# Editing a minibinder against a DUF4296 domain-containing protein

The target was a DUF4296 domain-containing protein from unclassified Ignavibacteria.

Target sequence: MIIKHFYSTFKLIFLVFTLYFSFGCNQNKIIEEEKFVKIYTDIIIAKETISGITLSSDTVLQRVLVKHNVSIEDYKATIQYYNQDSERWEKFFAKAIANLEKKRKKSAK

Starting binder: QSEKALDKAIKAMEKPKKIFSSIGGGGNTLQKAIKIAEKELENGEEDEEEVEEYLESFYILQQFNN

Structure prediction before any mutation:
């Protein structure tokens, strides 16, 4: 009888701790530059391919994030990190252009 | 992926690169870049279609910042 109450209590405490750990440990990661560039260029290409009116921007973003196994929270945290320094954004767009130009050149062959 | 979509994507990034190279200081650099682009559109000094294209690319980055 007493052991049964302790088991139920430990089970509940473990469940609450597990739920708390899942909710309370929300540390966002800064996406590596190459991957962040790839994600963004995939979004832009997808929007230009679809011609804008058939899918929402949220839908396109969600699909690309799933493809790269990246959370929306990590995406947002990365943008805020890049917002701190315009040189970060400059390098980001320079790399995006270089990657897309390489892809265009490869397609032309 | 179509060659047309790829060409548009490249176009959408060339002006942002230049804008960010000209911005000094830190903090809210994407918002500063958007403000510059919106001012260029308002002033009519740039092709409206071209400005709207790269402005949309900025909004994609900002739409989940709120």

Every structure and outcome here was predicted by computer, and none was measured in a lab.

## Step 1: E14->R and T29->P

Let's begin with a pair of edits, E14->R and T29->P. The binder's E14 sat near a like charge, the target's E101, while its T29 hydrogen-bonded to the target's N83 and W89.

Against the starting design, the predicted binding outcome was a wash. Arginine formed a salt bridge with E101 but approached the target's positive R104, perhaps trading one repulsion for another. Proline gave up the hydrogen bonds and kept most of the packing. We carried neither edit forward.

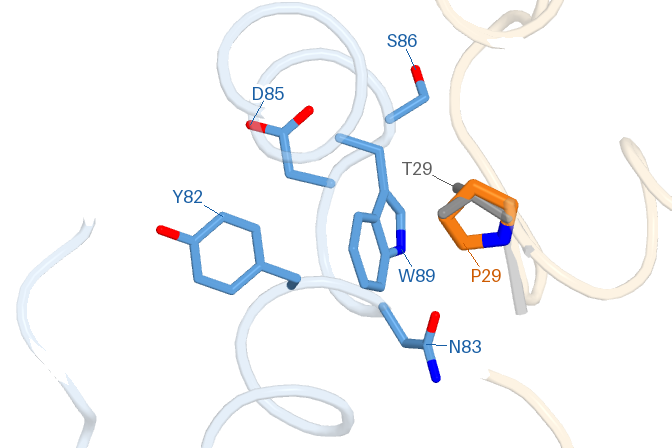
T29->P near the target's N83, S86 and W89, with the old binder laid onto the new pose, the old side chain gray, the new one orange and target residues blue. Throughout, dashed lines are the polar contacts of just the one model drawn; a bond that most other predictions lack is treated as absent in the text.

## Step 2: E56->D and Q63->Y

Next came E56->D and Q63->Y. The binder's E56 only grazed the target's K47, and its Q63 hardly reached the target's S57 and D58.

The pair did not alter the predicted association. Aspartate made a salt bridge with K47 and tyrosine rested against D58, but such contacts may gain little over contact with water. The starting design stayed.

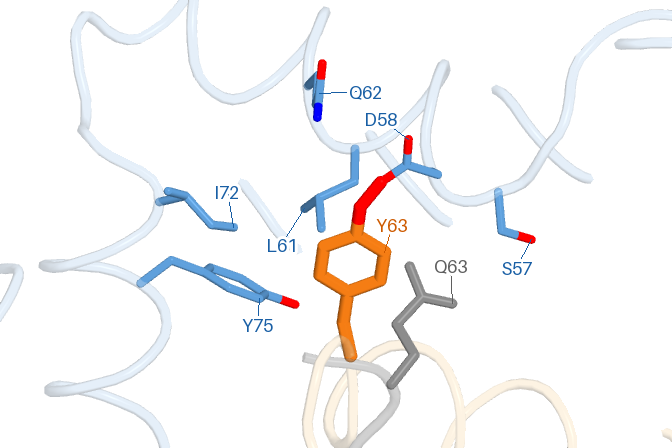
Q63->Y near the target's S57, D58 and L61.

## Step 3: Q1->L and N65->P

Q1->L and N65->P changed both ends of the binder. Q1 had leaned on the target's I45, and N65 had brushed its I79, Q80 and N83.

This variant was expected to come out level with the best design so far. Leucine found no steady partner, and proline only skimmed the target's D58 and L61. These end positions probably contributed little, and we kept neither edit.

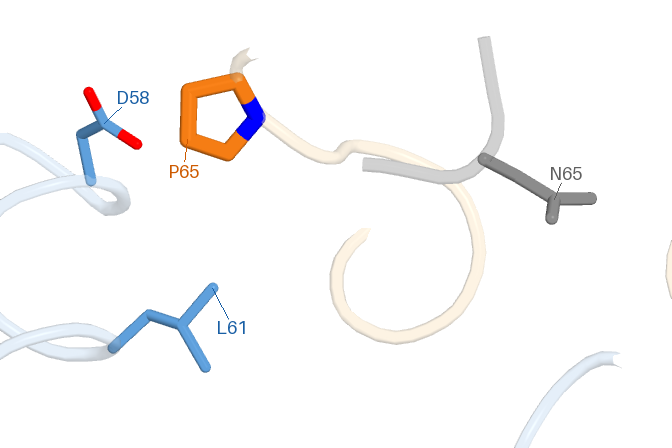
N65->P near the target's D58 and L61, with the old binder laid onto the new pose.

## Step 4: T29->P

Now take T29->P alone. Besides its hydrogen bonds, the binder's threonine had packed against the target's N83, D85 and S86.

The variant's modelled binding paralleled that of the best design so far. Proline has no backbone NH or hydroxyl to donate, but it nestled against the target's N83, S86 and W89, which may have compensated. Threonine stayed.

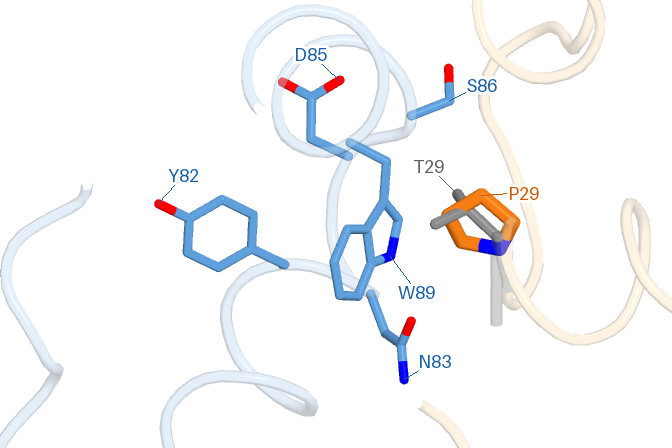
T29->P beside the target's N83, D85, S86 and W89.

## Step 5: L61->Q

L61->Q replaced a leucine in the binder's third helix that touched three target aromatics: Y40, W89 and F93.

Predicted binding moved sharply downward, and the variant could not be placed on the target with confidence. The likely reason was that a polar amide must shed water to enter this hydrophobic patch and gets little in return. We kept leucine.

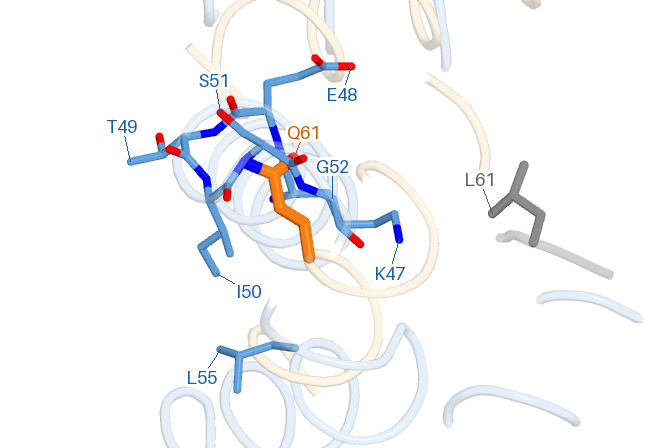
L61->Q, with the variant laid onto the earlier design's pose and the target's K47 through G52 and L55 drawn.

## Step 6: D7->E

D7->E lengthened an acidic binder side chain that formed a salt bridge with the target's R104.

The edit left predicted affinity essentially as it was. Glutamate hardly touched R104, which suggested that the original bridge was dispensable. We set the edit aside.

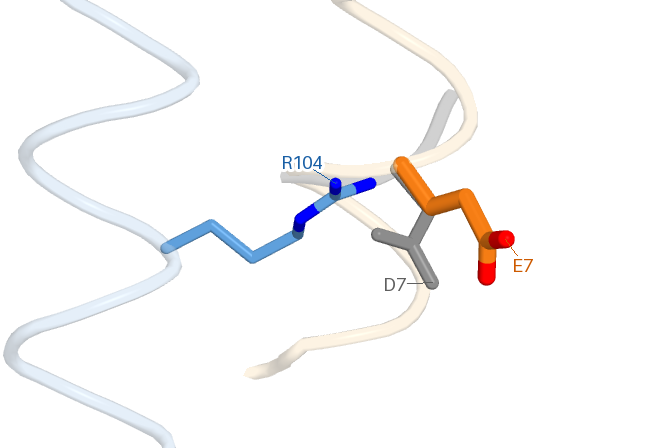
D7->E beside the target's R104.

## Step 7: A5->M

A5->M enlarged an alanine in the binder's first helix that rested on the target's E48.

The computed result was a draw with the best design so far. Methionine also reached the target's I45 and T49, but pinning down a flexible side chain may have cost what the contacts earned. Alanine stayed.

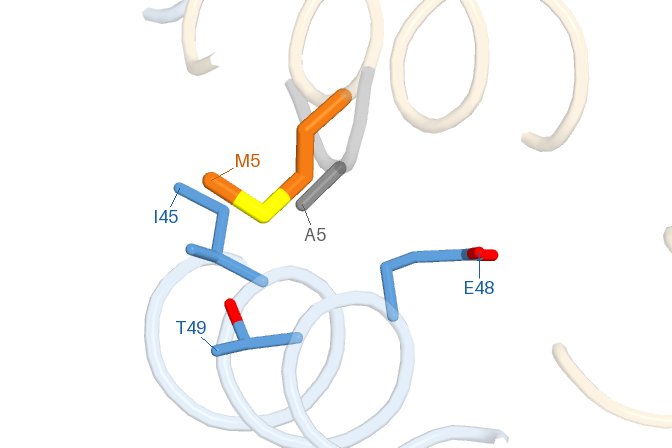
A5->M near the target's I45, E48 and T49.

## Step 8: I23->L

I23->L swapped isomers in a binder loop, where isoleucine touched the target's S86 and hydrogen-bonded to it through the backbone.

The swap made no real difference to the modelled association. Leucine kept both interactions, plausibly because neither depended on where the side chain branched. We did not keep it.

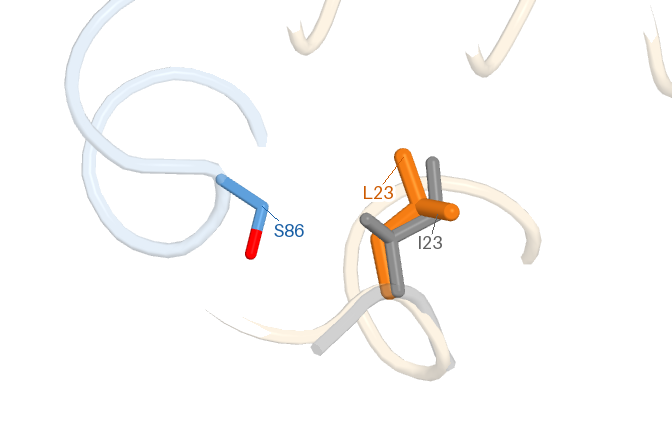
I23->L beside the target's S86.

## Step 9: G27->P and I60->F

Then came G27->P and I60->F. The binder's G27 shared a backbone hydrogen bond with the target's Q84, and its I60 lay against the target's I43 and K47.

The pair was predicted to finish even with the best design so far. Proline lost that bond, while phenylalanine touched the target's I43, S57 and L61. Contacts came and went elsewhere too, so gains and losses may have cancelled. Neither edit was retained.

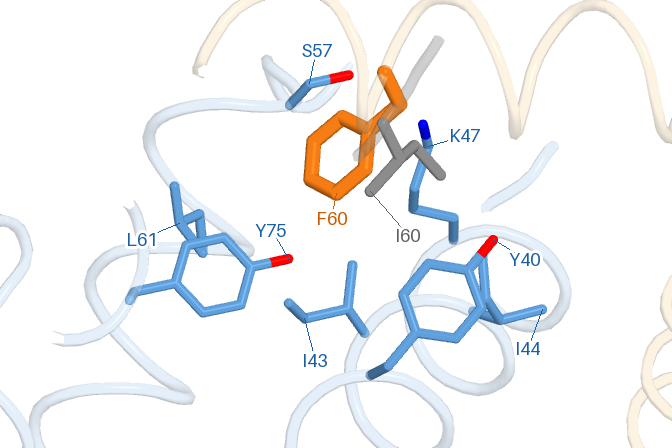
I60->F among the target's I43, K47, S57 and L61.

## Step 10: K17->R

K17->R kept the positive charge on a binder residue lying across the target's A94 and I97.

In predicted binding, the variant matched the best design so far. Arginine added contact with the target's F93, but both side chains probably served mainly as long stems covering a nonpolar surface. Lysine stayed.

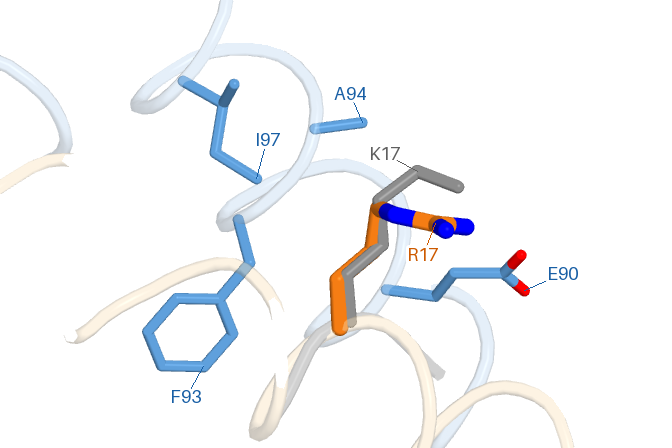
K17->R near the target's F93, A94 and I97.

## Step 11: T29->S and F58->H

T29->S removed a methyl group from the binder residue contacting the target's N83, D85, S86 and W89. Alongside it, F58->H changed a binder ring that touched the target's F93.

Modelled binding fell steeply, leaving no reliable pose to inspect. Serine may have packed too loosely, or the more polar histidine may have disturbed the aromatic patch or the binder's own fold. Neither edit was tried alone, so we could not assign the blame, and both were dropped.

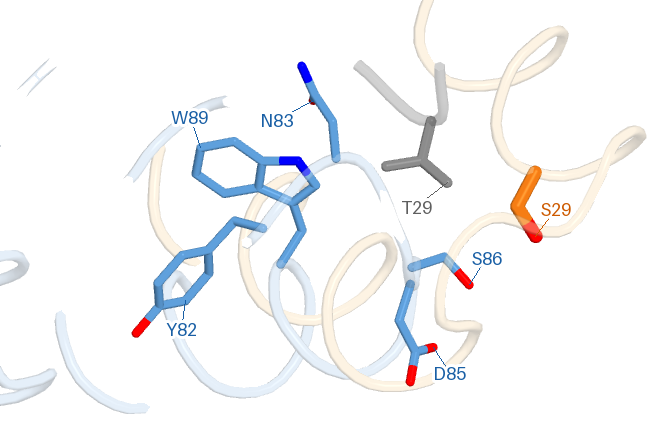
T29->S near the target's N83, S86 and W89, with the variant laid onto the earlier design's pose.

## Step 12: E53->R

E53->R reversed a binder charge that sat close to the target's equally negative E48.

Predicted affinity remained about the same. Arginine did turn the repulsion into a salt bridge, but water may have screened both interactions. We did not adopt it.

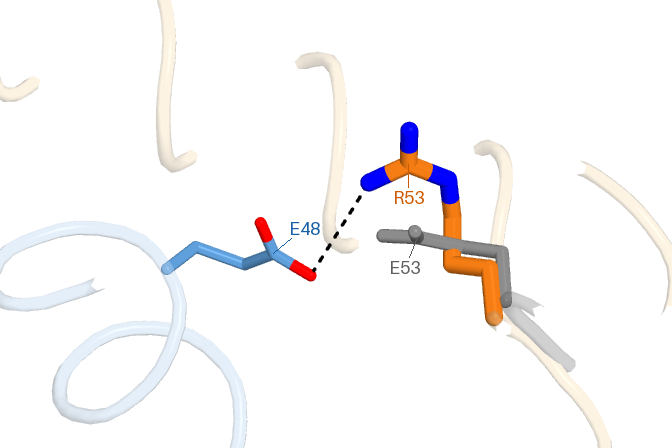
E53->R beside the target's E48.

## Step 13: E53->G

E53->G removed that same binder side chain from the neighborhood of the target's E48.

The computed binding outcome was a tie. Glycine made no lasting contact with the target. Since repulsion, attraction and absence all fared alike, this position apparently mattered little, and glutamate stayed.

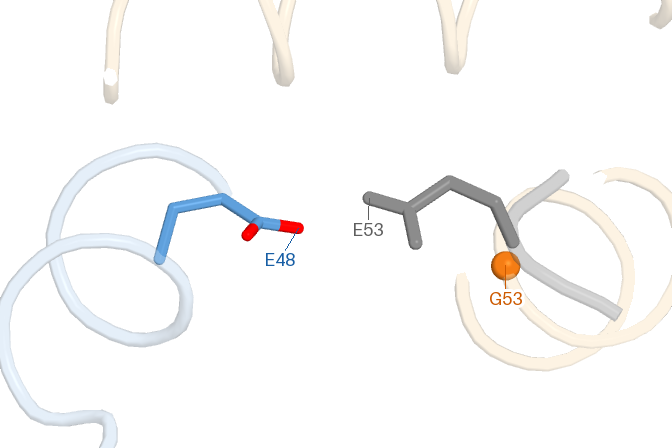
E53->G beside the target's E48.

## Step 14: A5->F

A5->F put an aromatic ring where the binder's alanine met the target's E48.

The predicted association was much as before. Phenylalanine added contacts with the target's I44 and I45, while the binder's M13 lost touch with the target's T41. As with methionine, extra bulk here seemed to buy nothing, so we kept alanine.

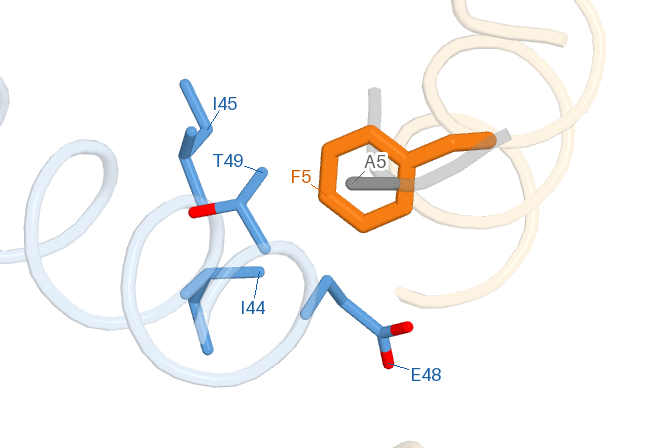
A5->F near the target's I44, I45 and E48.

## Step 15: D7->K and P16->M

D7->K and P16->M both lay in the binder's first helix. D7 had its salt bridge with the target's R104, and P16 pressed against the target's F93.

This variant was predicted to come out ahead of the best design so far. Lysine lay along R104 despite their like charges, and the binder's E3 took over the salt bridge. Methionine still touched F93, and replacing a proline may have steadied the helix by restoring a backbone hydrogen bond. We could not credit either edit separately, and carried both forward.

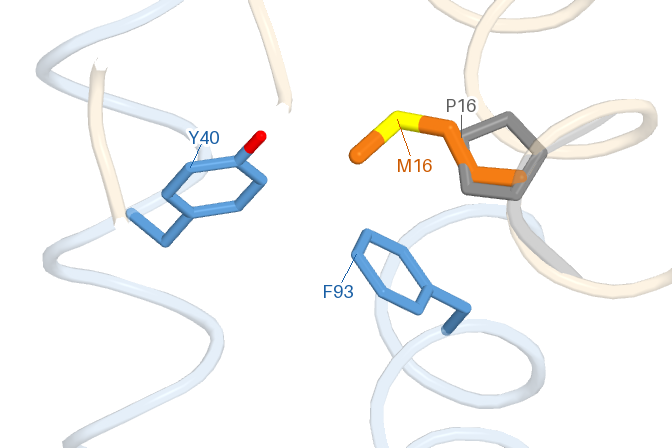
P16->M near the target's Y40 and F93.

## Step 16: A9->I

On that new background, A9->I enlarged a binder alanine that scarcely reached the target's I44 and L100.

The variant's predicted binding outperformed the best design so far. Isoleucine packed against the target's I44, I45 and E48, probably filling hydrophobic space that alanine had left open. Although a few contacts elsewhere were lost, we carried the edit forward.

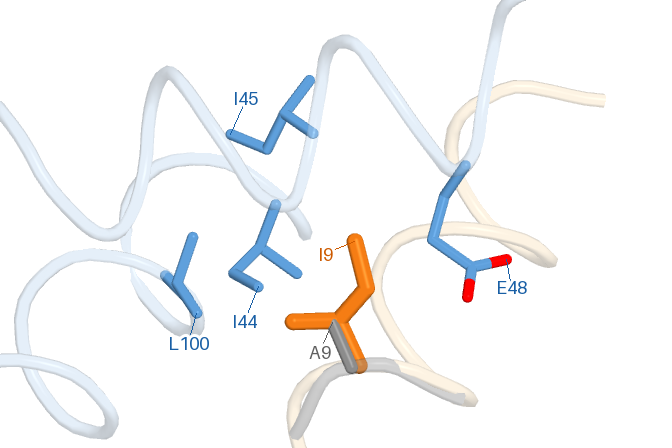
A9->I among the target's I44, I45, E48 and L100.

## Step 17: S21->K

S21->K offered a positive charge to the target's E90, which the binder's serine had touched and hydrogen-bonded to.

Computed binding moved neither up nor down. Lysine stayed against E90 but lost the hydrogen bond and formed no salt bridge, so the opposite charges apparently went unused. We kept serine.

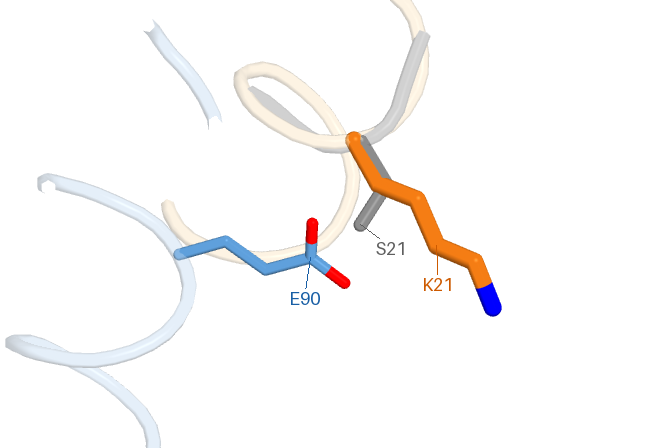
S21->K beside the target's E90.

## Step 18: S57->Y

S57->Y placed a large ring in the binder's third helix, where serine made a backbone hydrogen bond to the target's Y40.

The edit improved predicted affinity. Tyrosine preserved that bond, packed against the target's I44 and E48, and hydrogen-bonded to E48. A nonpolar ring with a polar tip probably suited this mixed surface. It joined the best design so far.

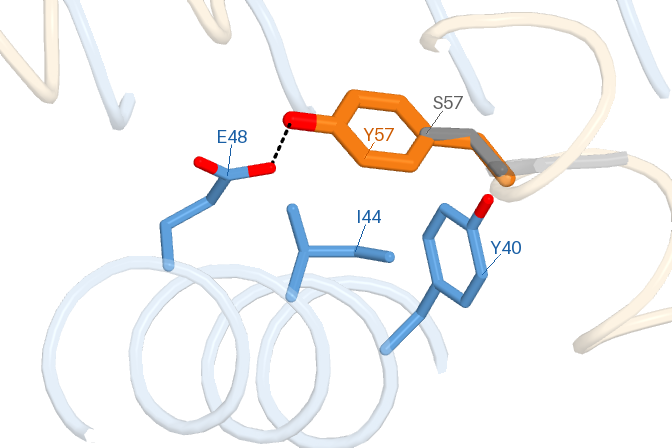
S57->Y near the target's Y40, I44 and E48.

## Step 19: S21->K

With tyrosine in place, S21->K was tried again. The binder's serine now touched the target's E90 and hydrogen-bonded to it through the backbone.

The predicted binding outcome was a wash. Lysine again lay against E90 without a salt bridge, suggesting little use for charge here. Serine stayed.

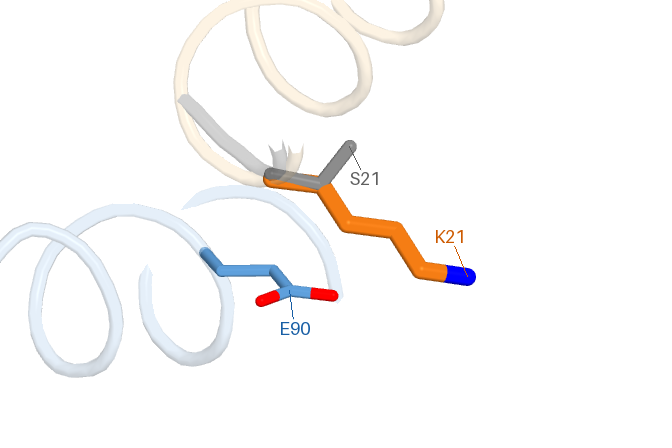
S21->K next to the target's E90.

## What this target wants from a binder

The best design overall carried D7->K, A9->I, P16->M and S57->Y. Its predicted binding was far better than the starting design's, and its interface was modelled with confidence.

Final binder: QSEKALKKIIKAMEKMKKIFSSIGGGGNTLQKAIKIAEKELENGEEDEEEVEEYLEYFYILQQFNN

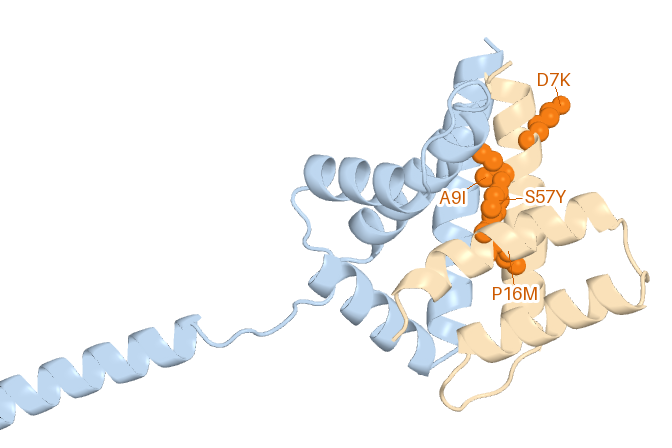
The whole final complex, with the target pale blue, the binder pale orange and the side chains that differ from the start as orange spheres.

So what should we take away? The predictions favored hydrophobic coverage of the target's Y40, I44, I45, W89, F93, I97 and L100. The binder's L6, I10, M13, F20 and L61 supplied much of it, while its F64 covered the target's L61, I72 and Y75. Of these binder positions, only 61 was edited, and it favored leucine strongly over glutamine.

The clearest single-edit gains in predicted binding came around the target's I44 and E48, from a branched hydrophobic residue at binder position 9 and a hydrogen-bonding aromatic at 57. Methionine in place of proline at 16 was favored together with lysine at 7. At 29, threonine and proline both sat comfortably against the target's N83, S86 and W89.

The predictions argued against making binder position 61 polar, and against combining serine at 29 with histidine at 58. They offered little reward for bulk at 5 or for charge matching at 14, 21, 53 and 56. What they favored was an intact hydrophobic contact surface, extended by side chains that filled the space beside it.